Designing a minibinder against a Pseudomonas acyl-CoA dehydrogenase domain protein

The target was an acyl-CoA dehydrogenase C-terminal domain-containing protein from Pseudomonas.

Target sequence: EWGQEQLVRDCRITQIYEGTNGIQALDLVGRKVIGSGGAFSRHFTNEIKAFVASADEALGEFSKPLAAAVENLEELTAWLLDRAKGNPNEIGAASVEYLHVFGYTAYAYMWALMARTALAKQGEDDFYASKLGTARFYFARLLPRIHSLSASVRAGSESLYLLNTWVRP

Starting binder sequence: SAFEFLFEVLVVIQSDAEDNGDFVDQQEDIKEFLDYNKDDDNELLRKAIKILKEAGKEARRRRRREERRRRR

Predicted complex (target, then binder):
Amino acid sequence: EWGQEQLVRDCRITQIYEGTNGIQALDLVGRKVIGSGGAFSRHFTNEIKAFVASADEALGEFSKPLAAAVENLEELTAWLLDRAKGNPNEIGAASVEYLHVFGYTAYAYMWALMARTALAKQGEDDFYASKLGTARFYFARLLPRIHSLSASVRAGSESLYLLNTWVRP
Amino acid sequence: SAFEFLFEVLVVIQSDAEDNGDFVDQQEDIKEFLDYNKDDDNELLRKAIKILKEAGKEARRRRRREERRRRR
Repeated sequence: EWGQEQLVRDCRITQIYEGTNGIQALDLVGRKVIGSGGAFSRHFTNEIKAFVASADEALGEFSKPLAAAVENLEELTAWLLDRAKGNPNEIGAASVEYLHVFGYTAYAYMWALMARTALAKQGEDDFYASKLGTARFYFARLLPRIHSLSASVRAGSESLYLLNTWVRP
Repeated sequence: SAFEFLFEVLVVIQSDAEDNGDFVDQQEDIKEFLDYNKDDDNELLRKAIKILKEAGKEARRRRRREERRRRR
């Protein structure tokens, strides 16, 4: 009686998948994350790990949380790959949030690259001290958003089904 | 490559209205930094800003399409 087609027709589920972002996220994750066995994400995280391994102690306030963000992203990627084996529909539920975690991690990497230069030059020019402050703000206030996004990823497709079950008489 | 996948990710997430400002703001800060540091030989950051610029252009194009779609 209640099949996958009815879940797709539910207006709340449709809102999650409607719009350019949701459709594009589903397509990108399916093709480039699941379809590659995580290889494209792994190329990205391996590059960040090389940066972290080369970072000196002065950069630790950035490189340590960056390493943790990378580990989190790798765990999410493995989780998605495993869930997709059991039910390919799992990637639709998590695609947008997964890509946002990826994005926040990528910007953390870019800020860490800038912070390295800014630390070396901060005593000579207020521009660098100001950018270092912005990097610290990013790591303190924006990067932590990956944790709530990661929880949403791990909620899986079951949470979408609960909306259907809860709403229907 | 890693940077090609990053481009695709950035286009998708920068098209999301809820998070658009956060990622656009970061792009502007990175651009300002690179402009101020033209002599700094940071290959990775230069590649990143090229990708960010192209992703921003594509995201703006997609937002305009979405806006027209909403008007009907």

All structures and changes in binding described here were predicted computationally, and none was confirmed by measurement.

Design 1. The binder replacements Glu8→Trp, Leu44→His and Arg69→Asn, when placed in the starting design, were predicted to be unfavorable to binding. Glu8, in the first helix, had formed salt bridges with the target's Arg31 and Lys32. Tryptophan still lay against target Leu28 but had no charge to offer that basic pair. In the third helix, His44 gained a hydrogen bond to target Glu47, and Asn69 gave up only a glancing contact. The lost salt bridges were a plausible cause, though the three replacements could not be separated. The starting design remained the current lead.

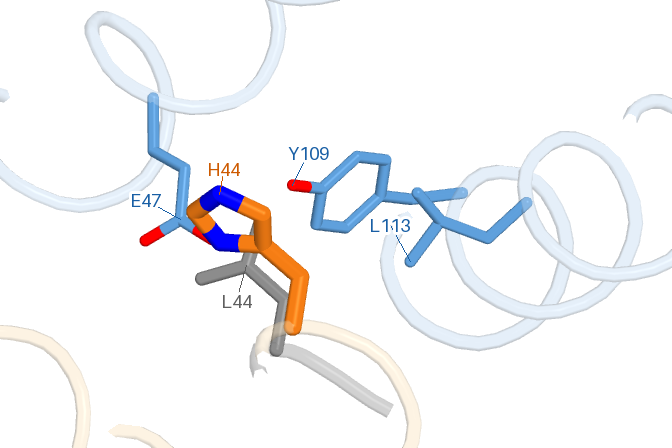
Leu44→His beside target Glu47, Tyr109 and Leu113, with the old side chain in gray, the new one in orange and the target's residues in blue. Throughout, dashed lines are the polar contacts of just the one model drawn; a bond that most other predictions lack is treated as absent in the text.

Design 2. Given Phe23→Pro, predicted binding dropped. Phe23 sat in the loop after the first helix, where it rested against target His100, Gly103, Tyr104 and Tyr107 and made a backbone hydrogen bond to Tyr107. Proline lost all of this and met target Leu142 instead. It has no aromatic ring and restricts the backbone, so either property could have spoiled the loop's fit.

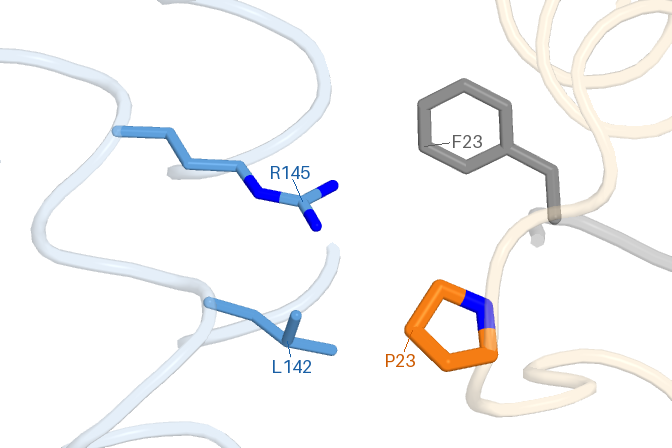
Phe23→Pro near target Leu142 and Arg145, with the old binder laid onto the new pose.

Design 3. The expected effect of Glu8→Gly was that binding got weaker. Without a side chain, position 8 lost its salt bridges to target Arg31 and Lys32 and its contact with Leu28, and the binder shifted on the target. This single replacement supported the suspicion that glutamate suited the basic patch, although glycine may also have loosened the helix.

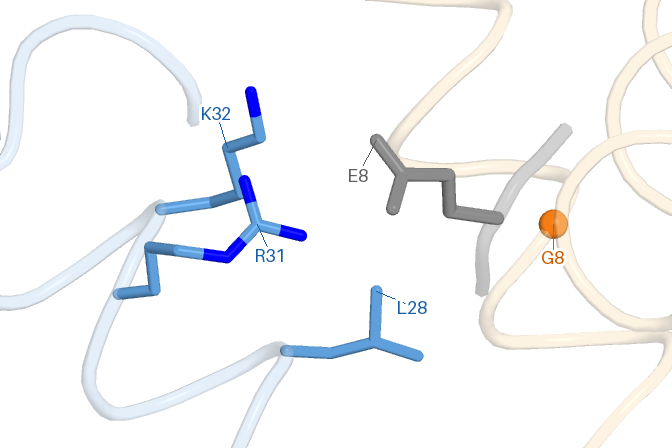
Glu8→Gly with target Leu28, Arg31 and Lys32.

Design 4. In the predictions, Asp19→Leu, Ile30→Trp and Tyr36→Met together appeared to be neutral. In the second helix, Trp30 kept isoleucine's contacts with target Tyr107, Met110 and Met114 and also reached Trp111. Meanwhile, the nonpolar Leu19 and Met36 gave up hydrogen bonds to target His100 and Asp125, respectively. Gains and losses may have cancelled, or each may have mattered little. None of the replacements was kept.

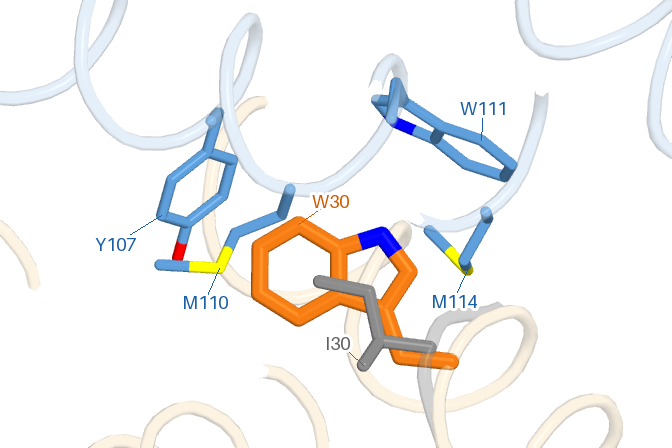
Ile30→Trp with target Tyr107, Met110, Trp111 and Met114.

Design 5. With Val12→Tyr, Gln14→Ile and Asp40→Thr, modelled binding was probably indistinguishable from that of the current lead. Tyr12, in the first helix, retained valine's contacts with target Gln24, Ala25 and Leu99 and added a hydrogen bond to the backbone of Asn21. Position 14 only grazed target Tyr107 before and after, while loop position 40 lost its faint contact with target Thr117. There was evidently room for a larger residue at 12, but the combination brought no advantage and was set aside.

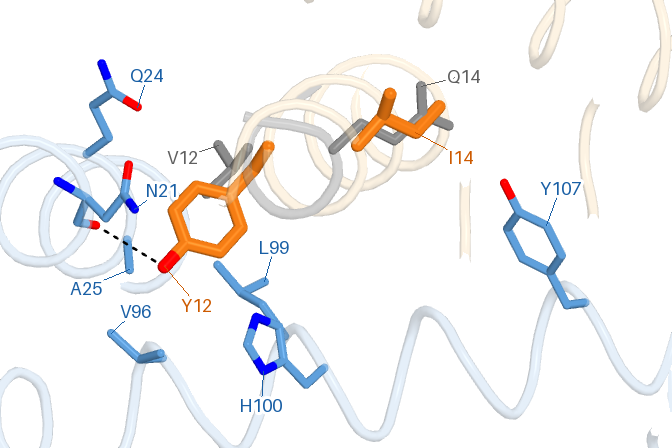
Val12→Tyr and Gln14→Ile among target residues including Asn21, Gln24, Ala25, Leu99 and Tyr107.

Design 6. Computed binding strength for the Tyr36→Lys variant seemed level with that of the current lead. At the end of the second helix, tyrosine had hydrogen-bonded to target Asp125 and leaned on Phe127 and Tyr128. Lysine formed a salt bridge with the same aspartate and still touched both aromatic residues, as its long carbon chain allows. This looked like an even trade, and the lead was unchanged.

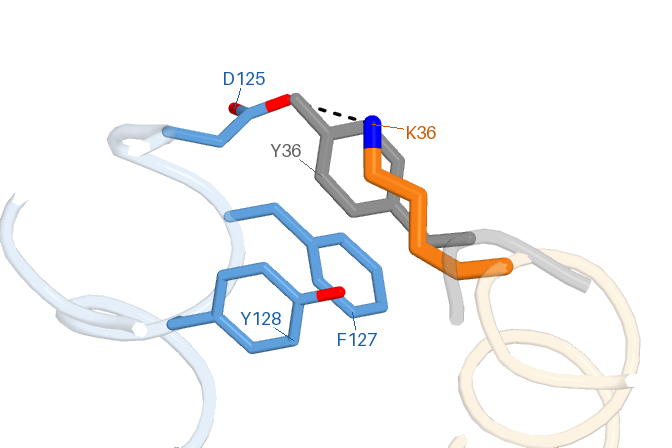
Tyr36→Lys with target Asp125, Phe127 and Tyr128.

Design 7. Placing Asp16→Gly, Gln27→Gly and Tyr36→Lys in the current lead seemed inconsequential for predicted binding. Lys36 again paired with target Asp125. Gly16 kept only a trace of aspartate's contact with target Asn21, and position 27 remained at the fringe of target Tyr107. These two helical glycines were tolerated in this combination, unlike the one at position 8, which suggested that the side chains they displaced had contributed less. The design was not carried forward.

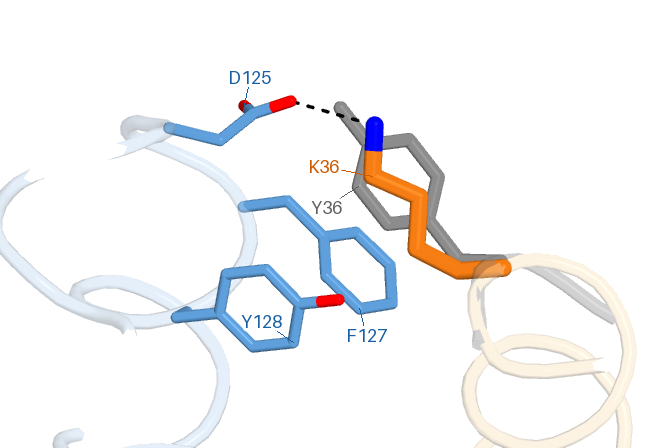
The Tyr36→Lys replacement beside target Asp125, Phe127 and Tyr128.

Design 8. Given Phe3→Tyr, Phe5→Met and Leu44→Met, predicted binding stayed level. Phe5, in the first helix, had occupied a largely nonpolar patch formed by target Leu28, Lys32, Val33, Phe40, Ser41 and Phe102. Methionine reached only Lys32, Phe40 and Phe102 there. Tyr3 drew back from target Glu47, whereas Met44 settled more closely against target Tyr109 and Leu113. Better packing at 44 may have offset the losses, and the starting design stayed in the lead.

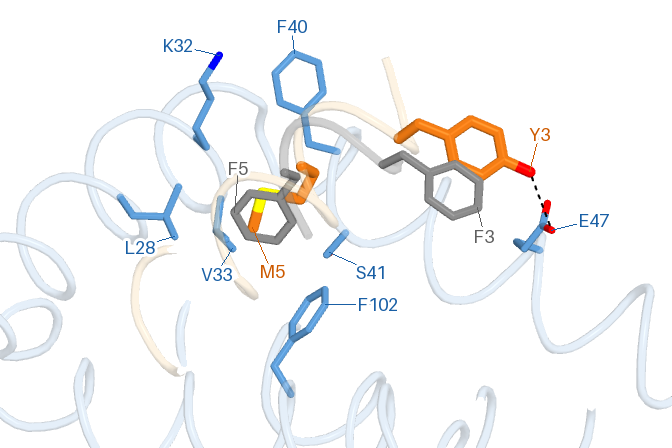
Phe5→Met and Phe3→Tyr with target residues including Leu28, Lys32, Phe40, Glu47 and Phe102.

Design 9. The expected effect of Phe5→Trp, Tyr36→Lys and Asp40→Tyr was that binding got stronger. This design became the current lead, with all three replacements carried forward. Their own contacts did not explain the gain. Trp5 touched only target Lys32 and Phe40, Lys36 repeated a trade that had been neutral alone, and Tyr40 merely brushed target Leu113 and Thr117. Elsewhere, binder Phe3 met target Phe44, binder Leu6 met target Ala106, and binder Val24 made a backbone hydrogen bond to target Tyr104, while binder Asp22 lost its bond to that tyrosine. A subtle reseating of the binder may therefore have helped.

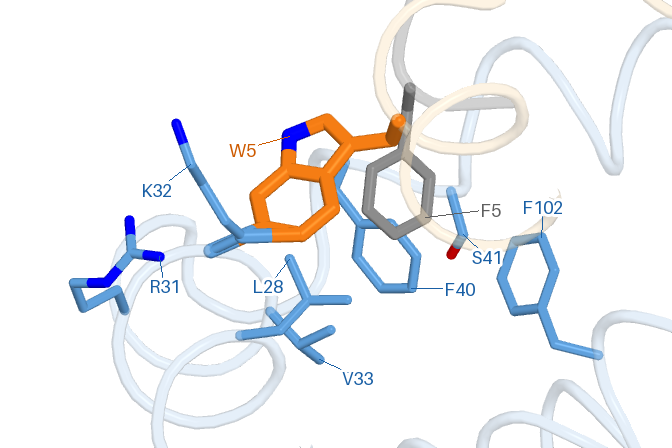
Phe5→Trp with target residues including Leu28, Lys32, Val33, Phe40 and Phe102.

Design 10. In the predictions, Asp22→Phe, Phe33→Val and Arg62→Tyr appeared to compromise binding severely. The binder could not be placed reliably, so there were no new contacts to interpret. In the current lead, Phe33 of the second helix had lain against target Met114 and Thr117, while loop residue Asp22 was peripheral and Arg62 of the third helix had no lasting contact. Shrinking Phe33 to valine, a poorer helix former, was a reasonable suspect, but it was never tested alone.

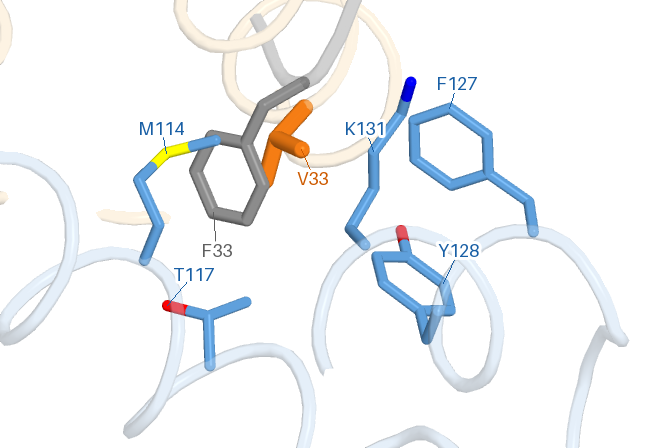
Phe33→Val with target Met114, Thr117, Phe127, Tyr128 and Lys131.

Design 11. With Ala59→Arg, modelled binding was probably looser than that of the current lead. Neither residue at this third-helix position held a contact with the target, so the effect was presumably indirect. The contacts that binder Phe3, Leu6 and Val24 had gained in design 9 disappeared. Binder Asp22 recovered its hydrogen bond to target Tyr104 and its salt bridge with Arg145, apparently without making up the difference.

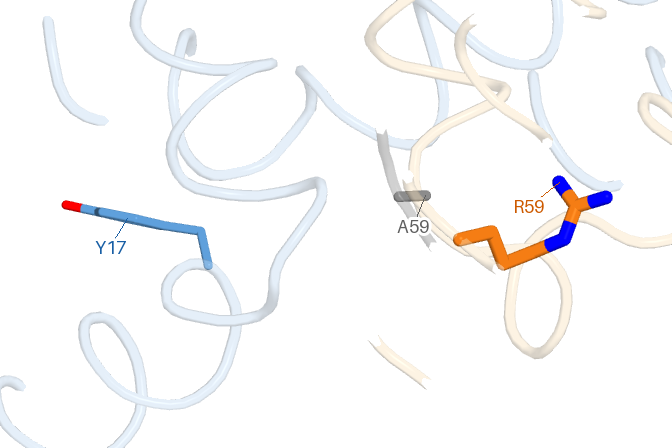
Ala59→Arg with target Tyr17.

Design 12. Computed binding strength for the variant with Trp5→Arg, Glu8→Asp and Arg62→Ser seemed far lower than for the current lead. Arg5 touched only target Phe40 and brought a positive charge to a nonpolar patch bordered by basic residues. The shorter Asp8 preserved the salt bridge with target Lys32 but no longer reached Leu28. Position 62 made no regular contact either way. The first two replacements were thus the likelier causes, though their shares were unknown.

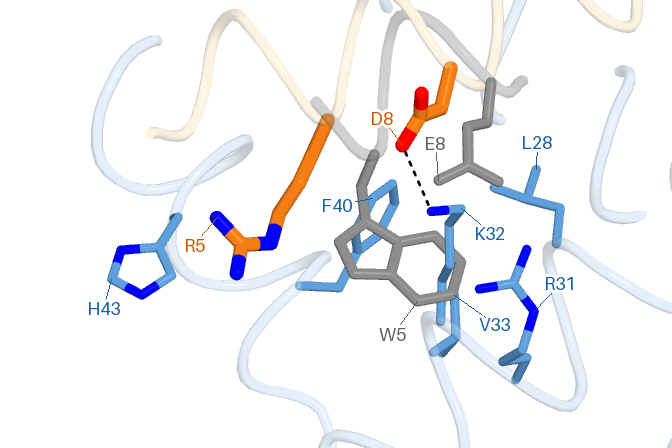
Trp5→Arg and Glu8→Asp with target Leu28, Arg31, Lys32, Val33, Phe40 and His43.

Design 13. Ala55→Val, when placed in the current lead, was predicted to be unfavorable to binding. This third-helix position did not engage the target before or after. Even so, binder Phe3 lost target Phe44 and binder Val24 lost its hydrogen bond to target Tyr104, as in design 11. The bulkier, branched valine may have disturbed the binder's own helical packing and so altered the face it presented.

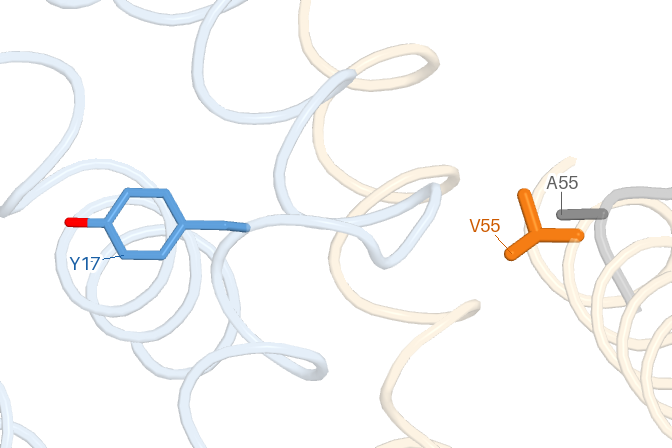
Ala55→Val with target Tyr17.

Design 14. Given Trp5→Phe, predicted binding rose. Restoring the original residue kept the contacts with target Lys32 and Phe40 and recovered those with Leu28, Val33 and Phe102. The smaller ring apparently fitted this patch better, which implied that design 9 had advanced despite its tryptophan. This design became the current lead, retaining Lys36 and Tyr40.

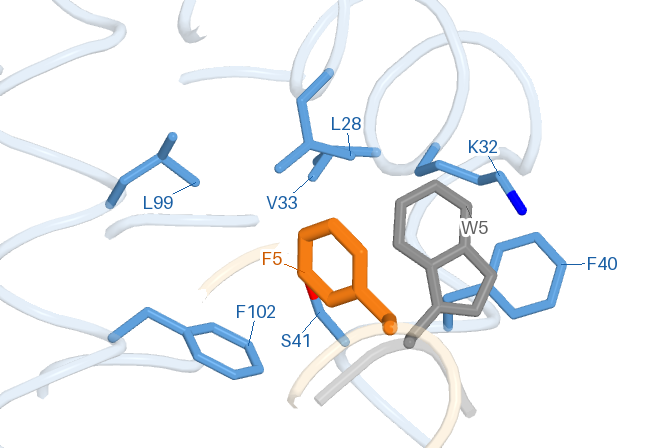
Trp5→Phe with target residues including Leu28, Lys32, Val33, Phe40 and Phe102.

Design 15. The expected effect of Asn37→Trp was that binding got much weaker. Asn37, in the loop after the second helix, had hydrogen-bonded to target Lys121 and Tyr128. Tryptophan rested against target Thr117 and Lys121 but made neither bond, and binder Phe3 also lost its contacts with target Phe44, Glu47 and Tyr109. The site seemed to need a compact polar group, and the replacement was discarded.

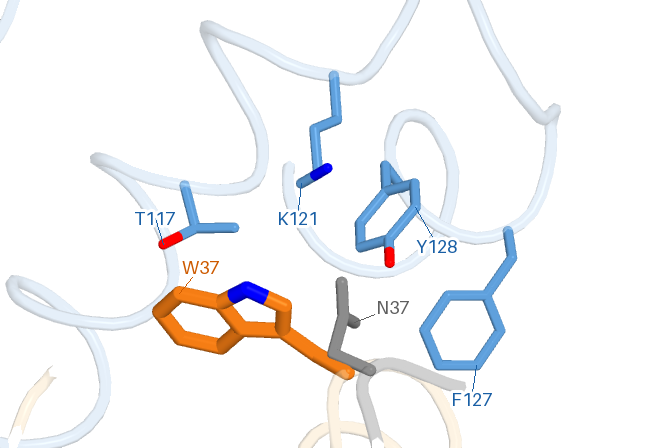
Asn37→Trp with target Thr117, Lys121, Phe127 and Tyr128.

The best overall was design 14, with this sequence: SAFEFLFEVLVVIQSDAEDNGDFVDQQEDIKEFLDKNKDYDNELLRKAIKILKEAGKEARRRRRREERRRRR

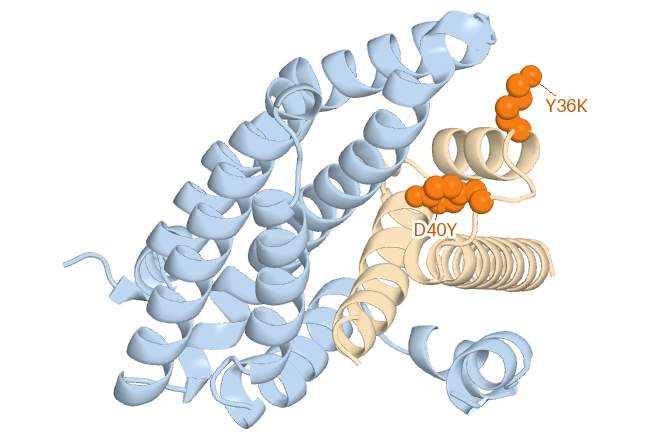
The whole final complex, with the target in pale blue, the binder in pale orange and the side chains that differ from the start as orange spheres.

This binder had a confidently modelled interface and was predicted to bind far better than the starting design, from which it differed only by Tyr36→Lys and Asp40→Tyr. Because Lys36 alone had been neutral, the comparison pointed to Tyr40, by itself or in partnership with Lys36. Its slight contacts with the target did not explain why.

Along the binder's first helix, the predictions favored phenylalanine at position 5 for the nonpolar patch around target Val33, Phe40 and Phe102, and glutamate at 8 for target Arg31 and Lys32. In the following loop they favored Phe23 against target His100, Tyr104 and Tyr107. The best design also kept hydrophobic Ile30 and Phe33 against target Met114, although neither position was tested alone. Beyond these, the predictions favored a small hydrogen-bonding asparagine at 37 for target Lys121 and Tyr128, along with the pairing of Lys36, facing target Asp125, and Tyr40.

They disfavored tryptophan at binder positions 5 and 37, glycine at 8, proline at 23 and, less certainly, arginine at 5 and valine at 33. They also favored leaving Ala55 and Ala59 small, even though neither held a contact with the target.